A tryptophan stands out on the helical face of this target, an RNA polymerase sigma factor of the sigma-70 family from Cytobacillus oceanisediminis. Around it, greasy side chains alternate with acidic glutamates. The binder is a nanobody, numbered sequentially along its chain, as is the target. All structures and binding effects here are computed predictions, and none has been measured.

Target: MESFEQVAAQYEPMIHQIIRSLSIYKNQEEYFQIALIRLWEAWNLFDHTQGKFLTFAYTIVKQKLIDELRKTRMQKNSTCHPE

Starting nanobody: QVQLQESGGGLVQPGGSLRLSCAASGRLFNIIGVSWFRQAPGKEREFVAVALRGGSRTFYADSVQGRFTVSRDDAKNTVYLQMNSLKPEDTAVYYCAITQRSSSTSFYIYWGQGTQVTVSS

Predicted complex (target, then binder):
Amino acid sequence: MESFEQVAAQYEPMIHQIIRSLSIYKNQEEYFQIALIRLWEAWNLFDHTQGKFLTFAYTIVKQKLIDELRKTRMQKNSTCHPE
Amino acid sequence: QVQLQESGGGLVQPGGSLRLSCAASGRLFNIIGVSWFRQAPGKEREFVAVALRGGSRTFYADSVQGRFTVSRDDAKNTVYLQMNSLKPEDTAVYYCAITQRSSSTSFYIYWGQGTQVTVSS
């Protein structure tokens, strides 16, 4: 069984790719920490008999960072059209 | 070489409170975040809370949201976890961890030794 440090180091390039693909230019290290925690959760939840962990992890981590970006925009200024 | 020492664990009744401390020593620079994890018997170590660099952003596991608060005292190199409204399900060994950036493409995670929290009547 790999330690979390080994798992995290293996997938660090994936996390950087996701951060870059979402055009995250500020607070990158905060998003890295968030991604790392989500990767830990994904590793613990993944049924290793069900498929490839990389695809599962990529989807979940990317979605988490998207959600965090949306929260940041909502906190700064929410501009909505009236109904 | 970063060394972490947790303290403040113990036995508490349901509904009670505890405050855990994690004192860090050694060379502390480029800290990305300081986290708390826990491990109950027979279970995997799970995320509890994190205080990100800069101090203003914190995140919590759903199971502790609203009951636990993580905070930092950077002057003392200490991180705290205030645990309120404790439940038997919170029984675990609690670990603090520090994520440190070592280069643009590498990082280290330092773990403490753990402190036991037991919630039972």
């Amino acid at each position: 069984m790999e330690s979390f440090e080994q798992v995290a180091a293996q997938y660090e390039p994936m996390i950087h790719q996701i951060i870059r693909s979402l055009s995250i230019y500020k607070n990158q290290e905060e998003y890295f920490q968030i991604a790392l925690i989500r990767l830990w959760e994904a590793w613990n939840l993944f049924d290793h008999t069900q498929g490839k962990f990389l695809t599962f992890a990529y989807t979940i981590v990317k979605q988490k960072l998207i959600d965090e970006l949306r929260k940041t925009r909502m906190q700064k200024n929410s501009t909505c059209h009236p109904e | 070489q970063v060394q972490l020492q947790e303290s403040g664990g113990g036995l508490v009744q349901p509904g009670g409170s505890l405050r855990l401390s994690c004192a860090a020593s050694g060379r502390l620079f480029n800290i990305i975040g300081v986290s708390w994890f826990r491990q109950a018997p027979g279970k995997e170590r799970e995320f509890v809370a994190v205080a990100l660099r800069g101090g203003s952003r914190t995140f919590y596991a759903d199971s502790v949201q609203g009951r636990f608060t993580v905070s930092r005292d950077d002057a003392k190199n200490t991180v705290y976890l205030q645990m309120n409204s404790l439940k038997p399900e919170d029984t675990a060994v609690y670990y603090c961890a520090i994520t440190q950036r070592s280069s643009s493409t590498s990082f280290y995670i330092y773990w403490g030794q753990g402190t036991q929290v037991t919630v039972s009547s």

At the outset, the nanobody's framework residues Phe37, Arg45 and Trp111 gather around that tryptophan, the target's Trp40, while the loops CDR1, CDR2 and CDR3 cover neighboring helix surface. Each step changes the nanobody and is compared with the baseline, the best design so far.

Step 1. What do p.Ile32Glu and p.Arg57Lys do? Ile32, in CDR1, rests against the target's Glu29, Phe32 and Gln33. Arg57, in CDR2, forms salt bridges with its Glu30 and Glu68.

Result: Predicted binding is weaker, and the variant has no reliable placement. An acid beside the target's Glu29 may be repelled, while lysine offers fewer hydrogen bonds than arginine.

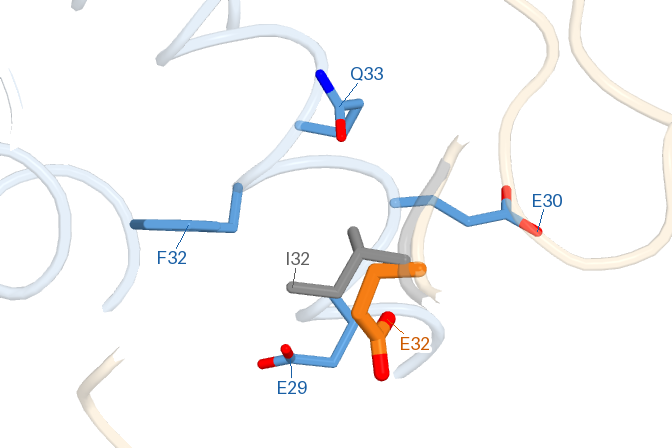
p.Ile32Glu overlaid on the baseline pose near target Glu29, Glu30, Phe32 and Gln33, with the old side chain gray, the new one orange and the target blue. Each close-up shows one of several predicted models, with close polar atoms joined by dashes; the discussion ignores those that don't recur across predictions.

Step 2. How about p.Ile32Val with p.Leu52Tyr? The first trims that same isoleucine. The second replaces a CDR2 leucine lying against the target's Glu30, Gln33 and Ile34.

Result: The pair is predicted to destabilize the complex greatly. With the pose uncertain, we can only guess that valine leaves a gap or tyrosine crowds the helix.

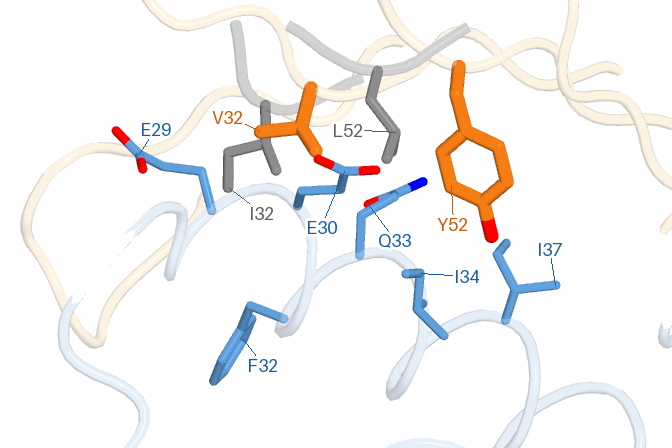
p.Leu52Tyr and p.Ile32Val with target Glu29, Glu30, Phe32, Gln33, Ile34 and Ile37.

Step 3. What follows from p.Ile32Lys and p.Thr105Tyr? Ile32 neighbors the target's acidic Glu29, and Thr105, in CDR3, only grazes its Glu12.

Result: The variant comes out far behind in the prediction, without a dependable pose. Lysine could in principle pair with the glutamate, but may not replace isoleucine's compact packing. The tyrosine's share is unknown.

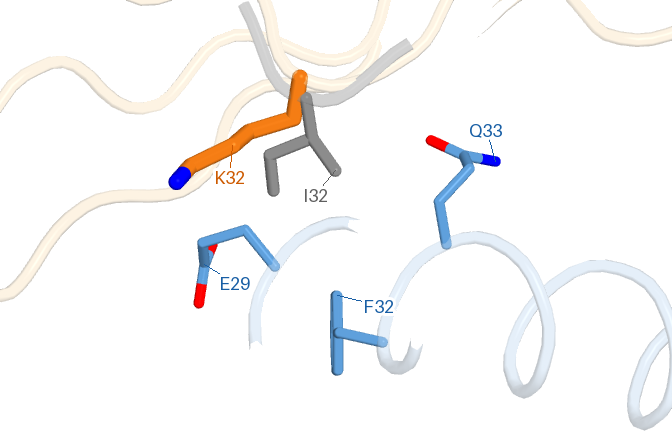
p.Ile32Lys overlaid on the baseline pose beside target Glu29, Phe32 and Gln33.

Step 4. How do p.Ile32Asn and p.Phe59Tyr fare? Both alter nonpolar contacts: Ile32 on the target's Phe32, and CDR2's Phe59 on its Ile34 and Glu68.

Result: This design is predicted to bind worse, and its placement is unclear. Both changes add polar groups, which are costly to bury without a hydrogen-bond partner.

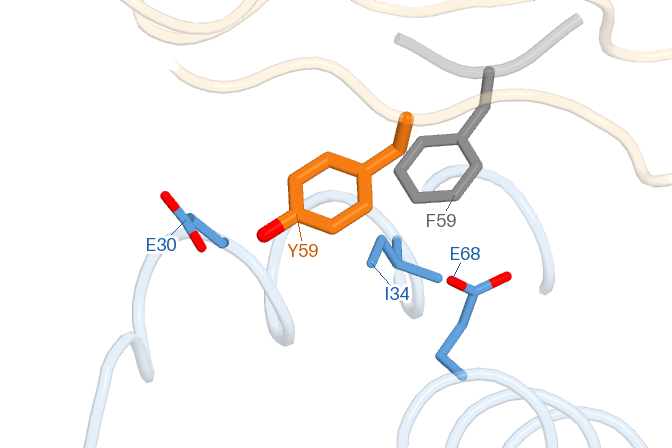
p.Phe59Tyr with target Glu30, Ile34 and Glu68.

Step 5. What about p.Ile32His and p.Arg53Lys? Ile32 has its usual neighbors, while CDR2's Arg53 just brushes the target's Glu30.

Result: Predicted binding is much weaker, and no trustworthy pose emerges. Histidine's flat, polar ring may suit isoleucine's place poorly, though the lysine could also contribute.

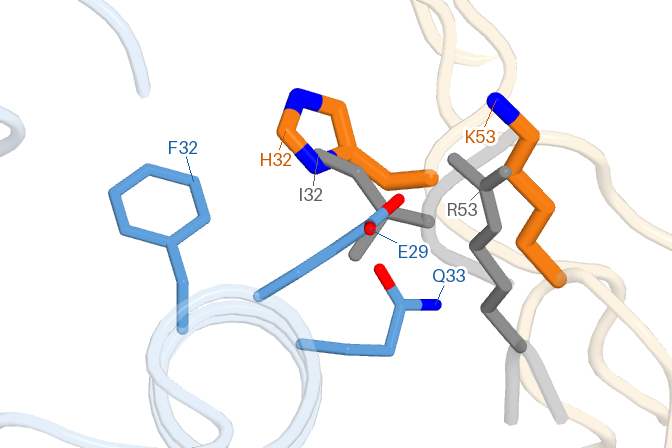
p.Ile32His and p.Arg53Lys with target Glu29, Phe32 and Gln33.

Step 6. What happens with p.Leu52Met and p.Phe107Leu? Leu52 leans on the target's Glu30, Gln33 and Ile34. Phe107, in CDR3, nestles among its Ala8, Ala9, Glu12, Phe32 and Leu36.

Result: The changes are predicted to weaken binding, and the docking is uncertain. Both keep a greasy character, so shape may be the issue.

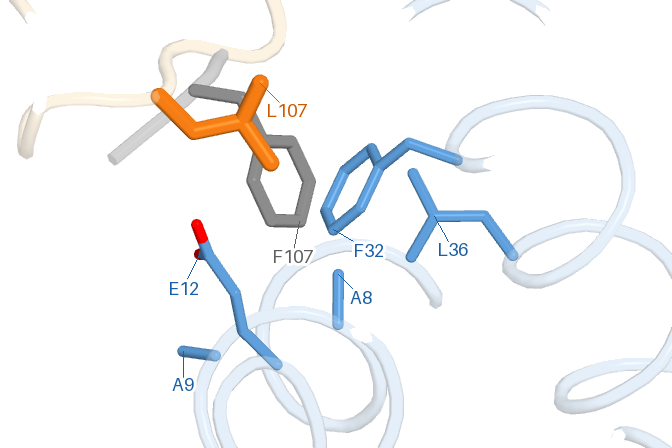
p.Phe107Leu among target Ala8, Ala9, Glu12, Phe32 and Leu36.

Step 7. Where do p.Gly33Asp and p.Leu52Ile lead? CDR1's Gly33 makes glancing contact with the target's Gln33, which Leu52 also presses against.

Result: The design is predicted to bind much worse and finds no convincing pose. Aspartate may bring bulk and negative charge too near an acidic surface.

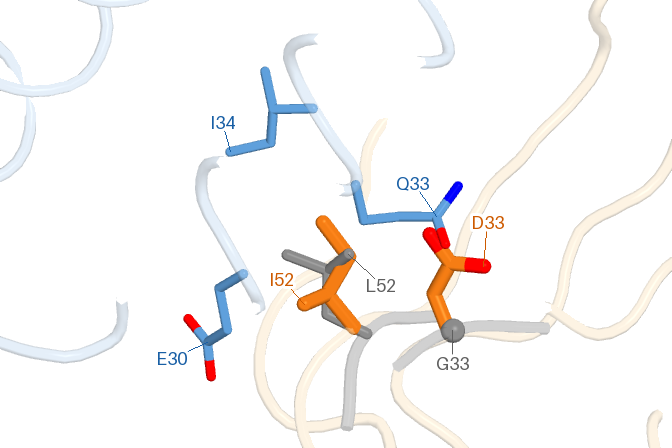
p.Leu52Ile and p.Gly33Asp overlaid on the baseline pose at target Glu30, Gln33 and Ile34.

Step 8. What comes of p.Thr99Leu and p.Tyr108Phe, both in CDR3? Thr99 hydrogen-bonds to the target's Gln33, while Tyr108 has no consistent contact.

Result: The pair comes out far ahead in the prediction and becomes the baseline. Leu99 gives up the side-chain hydrogen bond and reaches the target's Phe4, while Phe108 skims its Glu5. Binder Arg53 gains a salt bridge to target Glu29, although a few contacts elsewhere fade. Covering the aromatic Phe4 with leucine is a plausible source of the gain, but the two changes arrive together.

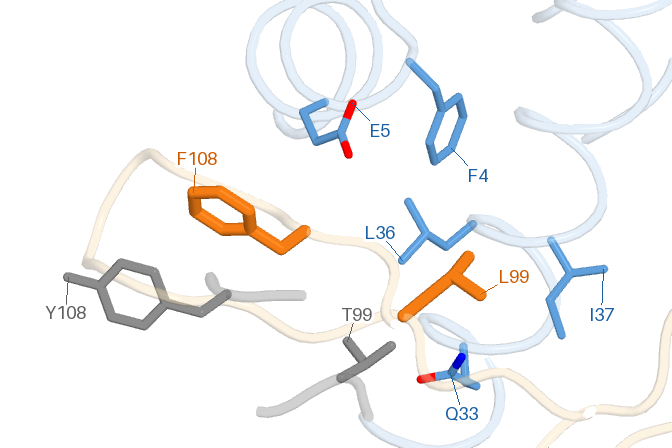
p.Thr99Leu and p.Tyr108Phe with target Phe4, Glu5, Gln33, Leu36 and Ile37.

Step 9. How does this baseline take p.Ser104Asn and p.Phe107Leu? CDR3's Ser104 hardly touches the target's Glu12, and Phe107 still occupies its alanine-lined patch.

Result: Predicted binding is weaker. Asn104 makes no lasting contact, and Leu107 keeps only the target's Ala8 and Leu36. Leucine probably covers too little of the surface that the flat ring spans.

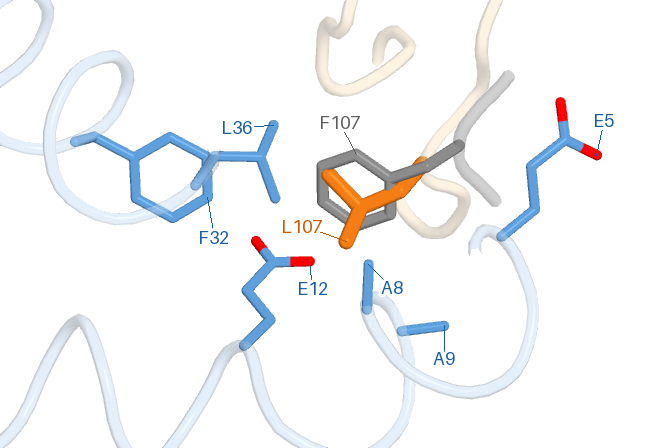
p.Phe107Leu with target Glu5, Ala8, Ala9, Glu12, Phe32 and Leu36.

Step 10. And p.Leu52Ile with p.Phe107Trp? Leu52 now meets the target's Glu30 and Gln33, while Phe107 keeps the same neighbors.

Result: These changes are predicted to destabilize the complex markedly. Ile52 retains leucine's contacts. Trp107 retains phenylalanine's, adds the target's Glu5 and hydrogen-bonds to its Glu12, but binder Arg53 loses its salt bridge. The larger ring may shift the nanobody, so extra local contacts need not mean a better fit.

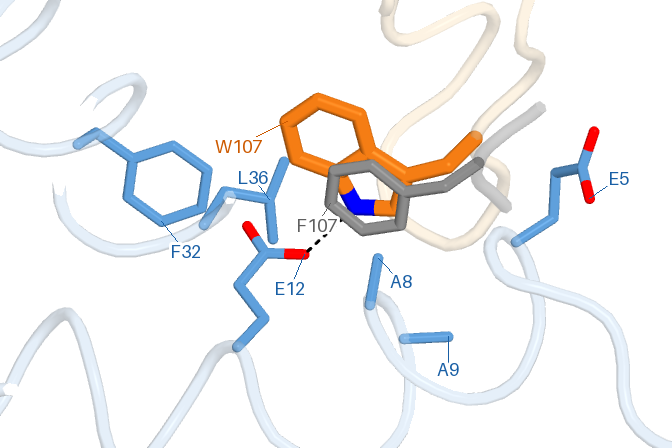
p.Phe107Trp with target Glu5, Ala8, Ala9, Glu12, Phe32 and Leu36.

Step 11. What if p.Leu52Ile is paired with p.Ile109Val? Leu52 sits as before, and CDR3's Ile109 rests on the target's Phe4.

Result: The combination is predicted to strengthen binding, and both changes are carried forward. Ile52 touches the same residues as leucine. Val109 keeps the target's Phe4, adds Glu5 and makes a backbone hydrogen bond to it, while framework Glu44 gains a hydrogen bond to target Asn44. The shorter valine may let the loop settle closer. Evidently Ile52 can be tolerated, which points toward its partners in steps 7 and 10.

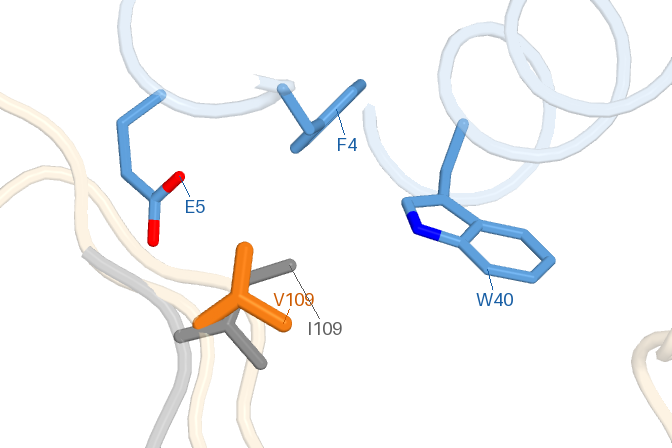
p.Ile109Val with target Phe4, Glu5 and Trp40.

Step 12. What is the effect of p.Ile32Val and p.Ser35Ala in CDR1? Ile32 now lies against the target's Glu29 and Gln33, and Ser35 lightly touches its Ile37.

Result: The variant falls far behind in the prediction, with no secure placement. Both side chains shrink, possibly loosening the loop, but no contacts are available to confirm that.

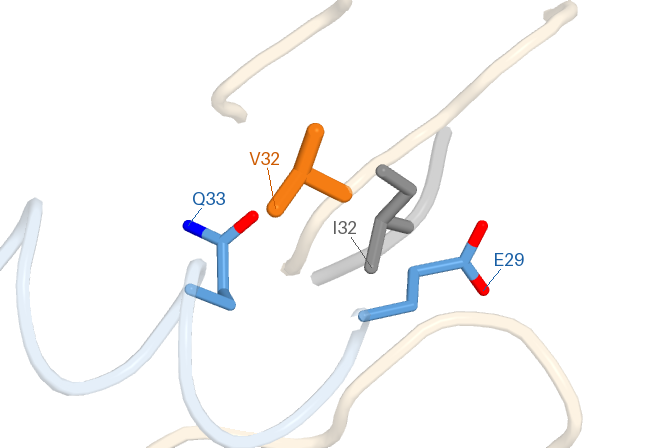
p.Ile32Val overlaid on the baseline pose by target Glu29 and Gln33.

Step 13. How do p.Ser35Arg and p.Arg101Tyr play out? Ser35 borders the target's Ile37, and CDR3's Arg101 forms a salt bridge with its Glu12.

Result: Predicted binding is far weaker, and the pose is unresolved. Tyrosine cannot supply the charge pair, and a long, charged arginine may fit badly beside the target's isoleucine.

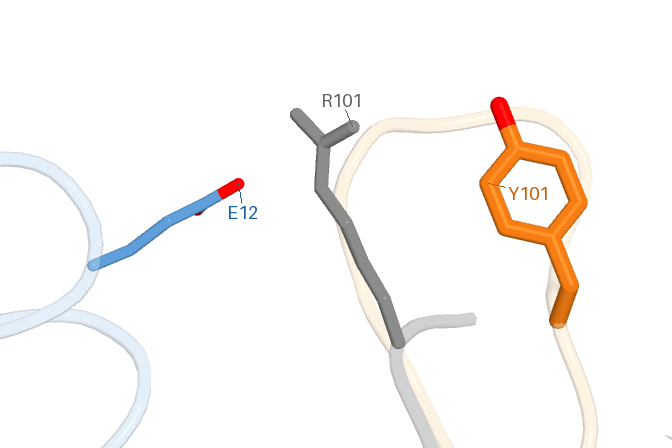
p.Arg101Tyr overlaid on the baseline pose next to target Glu12.

Step 14. What happens on reverting with p.Ile52Leu and p.Leu99Thr? Ile52 contacts the target's Glu30 and Gln33. Leu99 by now lies against its Phe4 and Trp40, with a backbone hydrogen bond to Gln33.

Result: The reversal is predicted to weaken binding sharply. Leu52 adds the target's Ile34, and Thr99 hydrogen-bonds to its Gln33 but leaves both aromatic rings. Framework hydrogen bonds to target Glu41 and Asn44 also vanish. Together with step 8, this suggests that position 99 is better spent on nonpolar packing.

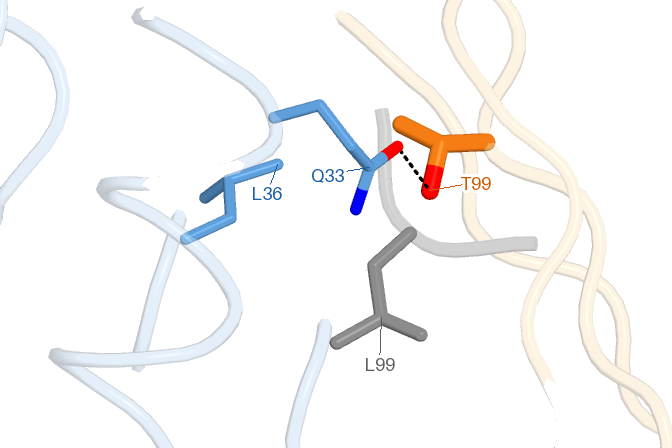
p.Leu99Thr near target Gln33 and Leu36, with the baseline binder overlaid on the new pose.

Step 15. What about p.Arg57Trp and p.Val109His? Arg57 pairs its charge with the target's Glu30, and Val109 sits on its Phe4 and Glu5.

Result: This design is predicted to bind far worse, and cannot be placed with confidence. Losing the salt bridge or forcing a ring into valine's space could each be responsible.

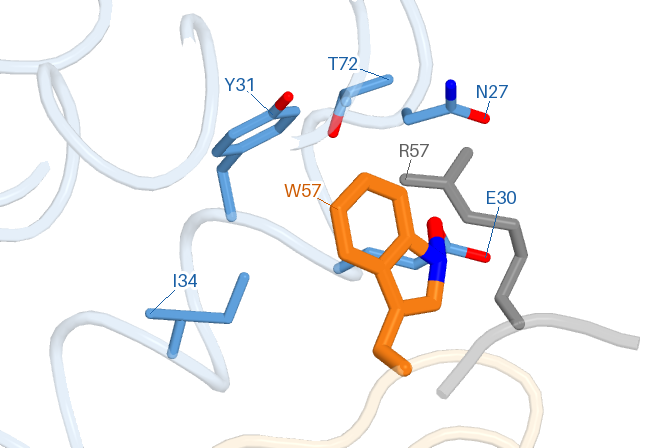
p.Arg57Trp with target Asn27, Glu30, Tyr31, Ile34 and Thr72.

Step 16. How do p.Ile32Phe and p.Phe107Gly compare with the baseline? Ile32 meets the target's Glu29 and Gln33, while Phe107 spans the patch from its Ala8 to Leu36.

Result: They come out far behind in the prediction. The binder's new Phe32 adds target Glu30, but Gly107 merely grazes Glu5, and binder Arg53 loses its salt bridge. Emptying the patch under Phe107 is the likeliest cost.

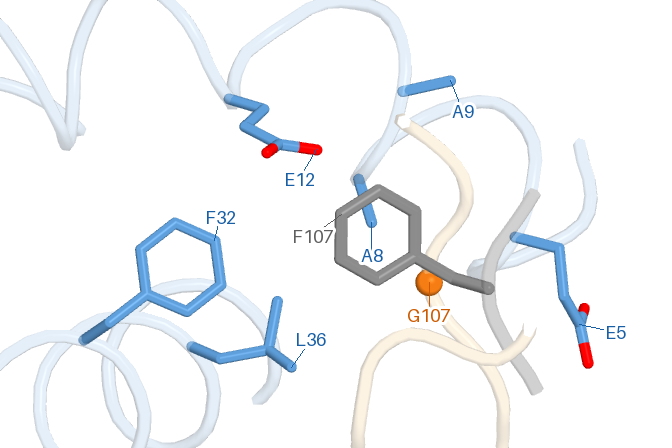
p.Phe107Gly with target Glu5, Ala8, Ala9, Glu12, Phe32 and Leu36.

Step 17. What do p.Arg53Glu and p.Thr105Val bring? Arg53 has a salt bridge to the target's Glu29, and Thr105 makes faint contact with its Ala9.

Result: The changes are predicted to destabilize the complex substantially, leaving the pose in doubt. Reversing the charge beside the target's Glu29 and Glu30 probably turns attraction into repulsion.

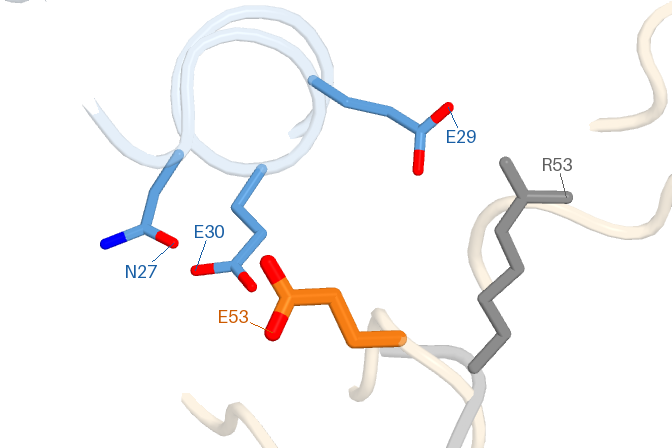
p.Arg53Glu overlaid on the baseline pose near target Asn27, Glu29 and Glu30.

Step 18. What follows from p.Arg101Ser and p.Val109Ile? Arg101 pairs with the target's Glu12, while Val109 contacts its Phe4 and hydrogen-bonds through the backbone to Glu5.

Result: Predicted binding is weaker. Ser101 scarcely reaches the target's Glu12, Ile109 keeps only its packing on Glu5, and binder Leu99 slips off target Phe4. The lost salt bridge and looser packing may both matter.

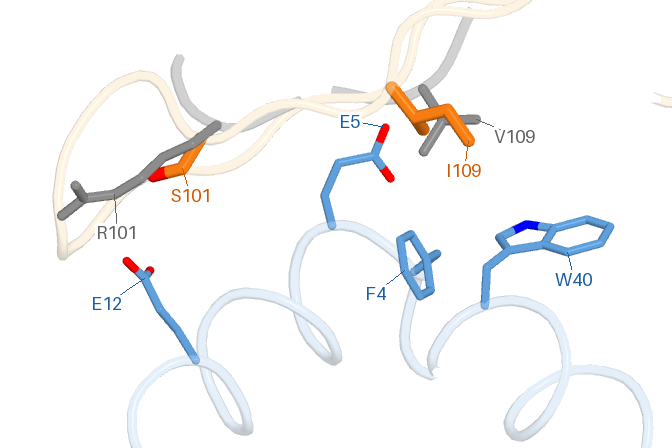
p.Val109Ile and p.Arg101Ser with target Phe4, Glu5, Glu12 and Trp40.

The best design overall is the one from step 11, carrying p.Leu52Ile, p.Thr99Leu, p.Tyr108Phe and p.Ile109Val. It is predicted to bind far better than the starting nanobody, with moderate confidence in the modelled interface.

Final nanobody: QVQLQESGGGLVQPGGSLRLSCAASGRLFNIIGVSWFRQAPGKEREFVAVAIRGGSRTFYADSVQGRFTVSRDDAKNTVYLQMNSLKPEDTAVYYCAILQRSSSTSFFVYWGQGTQVTVSS

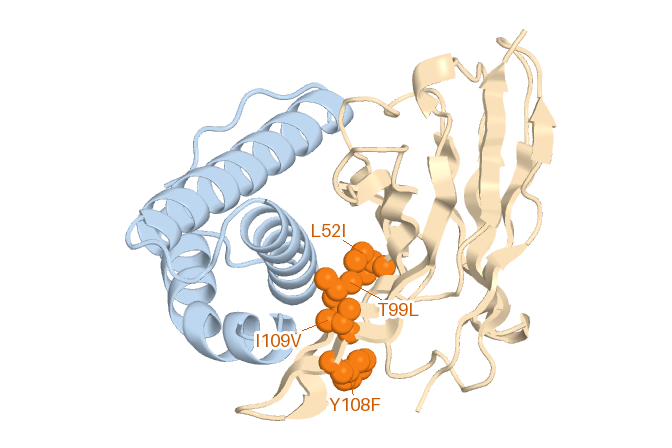
The whole final complex, with the target pale blue, the binder pale orange and the side chains that differ from the start as orange spheres.

So what does this target want? Every step pairs two changes, so preferences at single positions are inferences. The predictions favor a nonpolar center, with binder Phe37, Trp111 and Leu99 against the target's Trp40, and Leu99 and a compact Val109 on its Phe4. They favor phenylalanine at binder position 107, over the target's Ala8, Ala9, Phe32 and Leu36. Binder Ile32 and Ile52 lie against target Gln33, while Phe47, Val50 and Phe59 cover its Ile37 and Ile34.

Around that center, the predictions favor positive charge, with binder Arg53, Arg57 and Arg101 facing the target's Glu29, Glu30 and Glu12, respectively. They argue against removing those arginines, adding acids near the glutamates, or returning position 99 to threonine. They also discourage shrinking or enlarging Phe107 and replacing Ile32, since every variant that does either falls behind.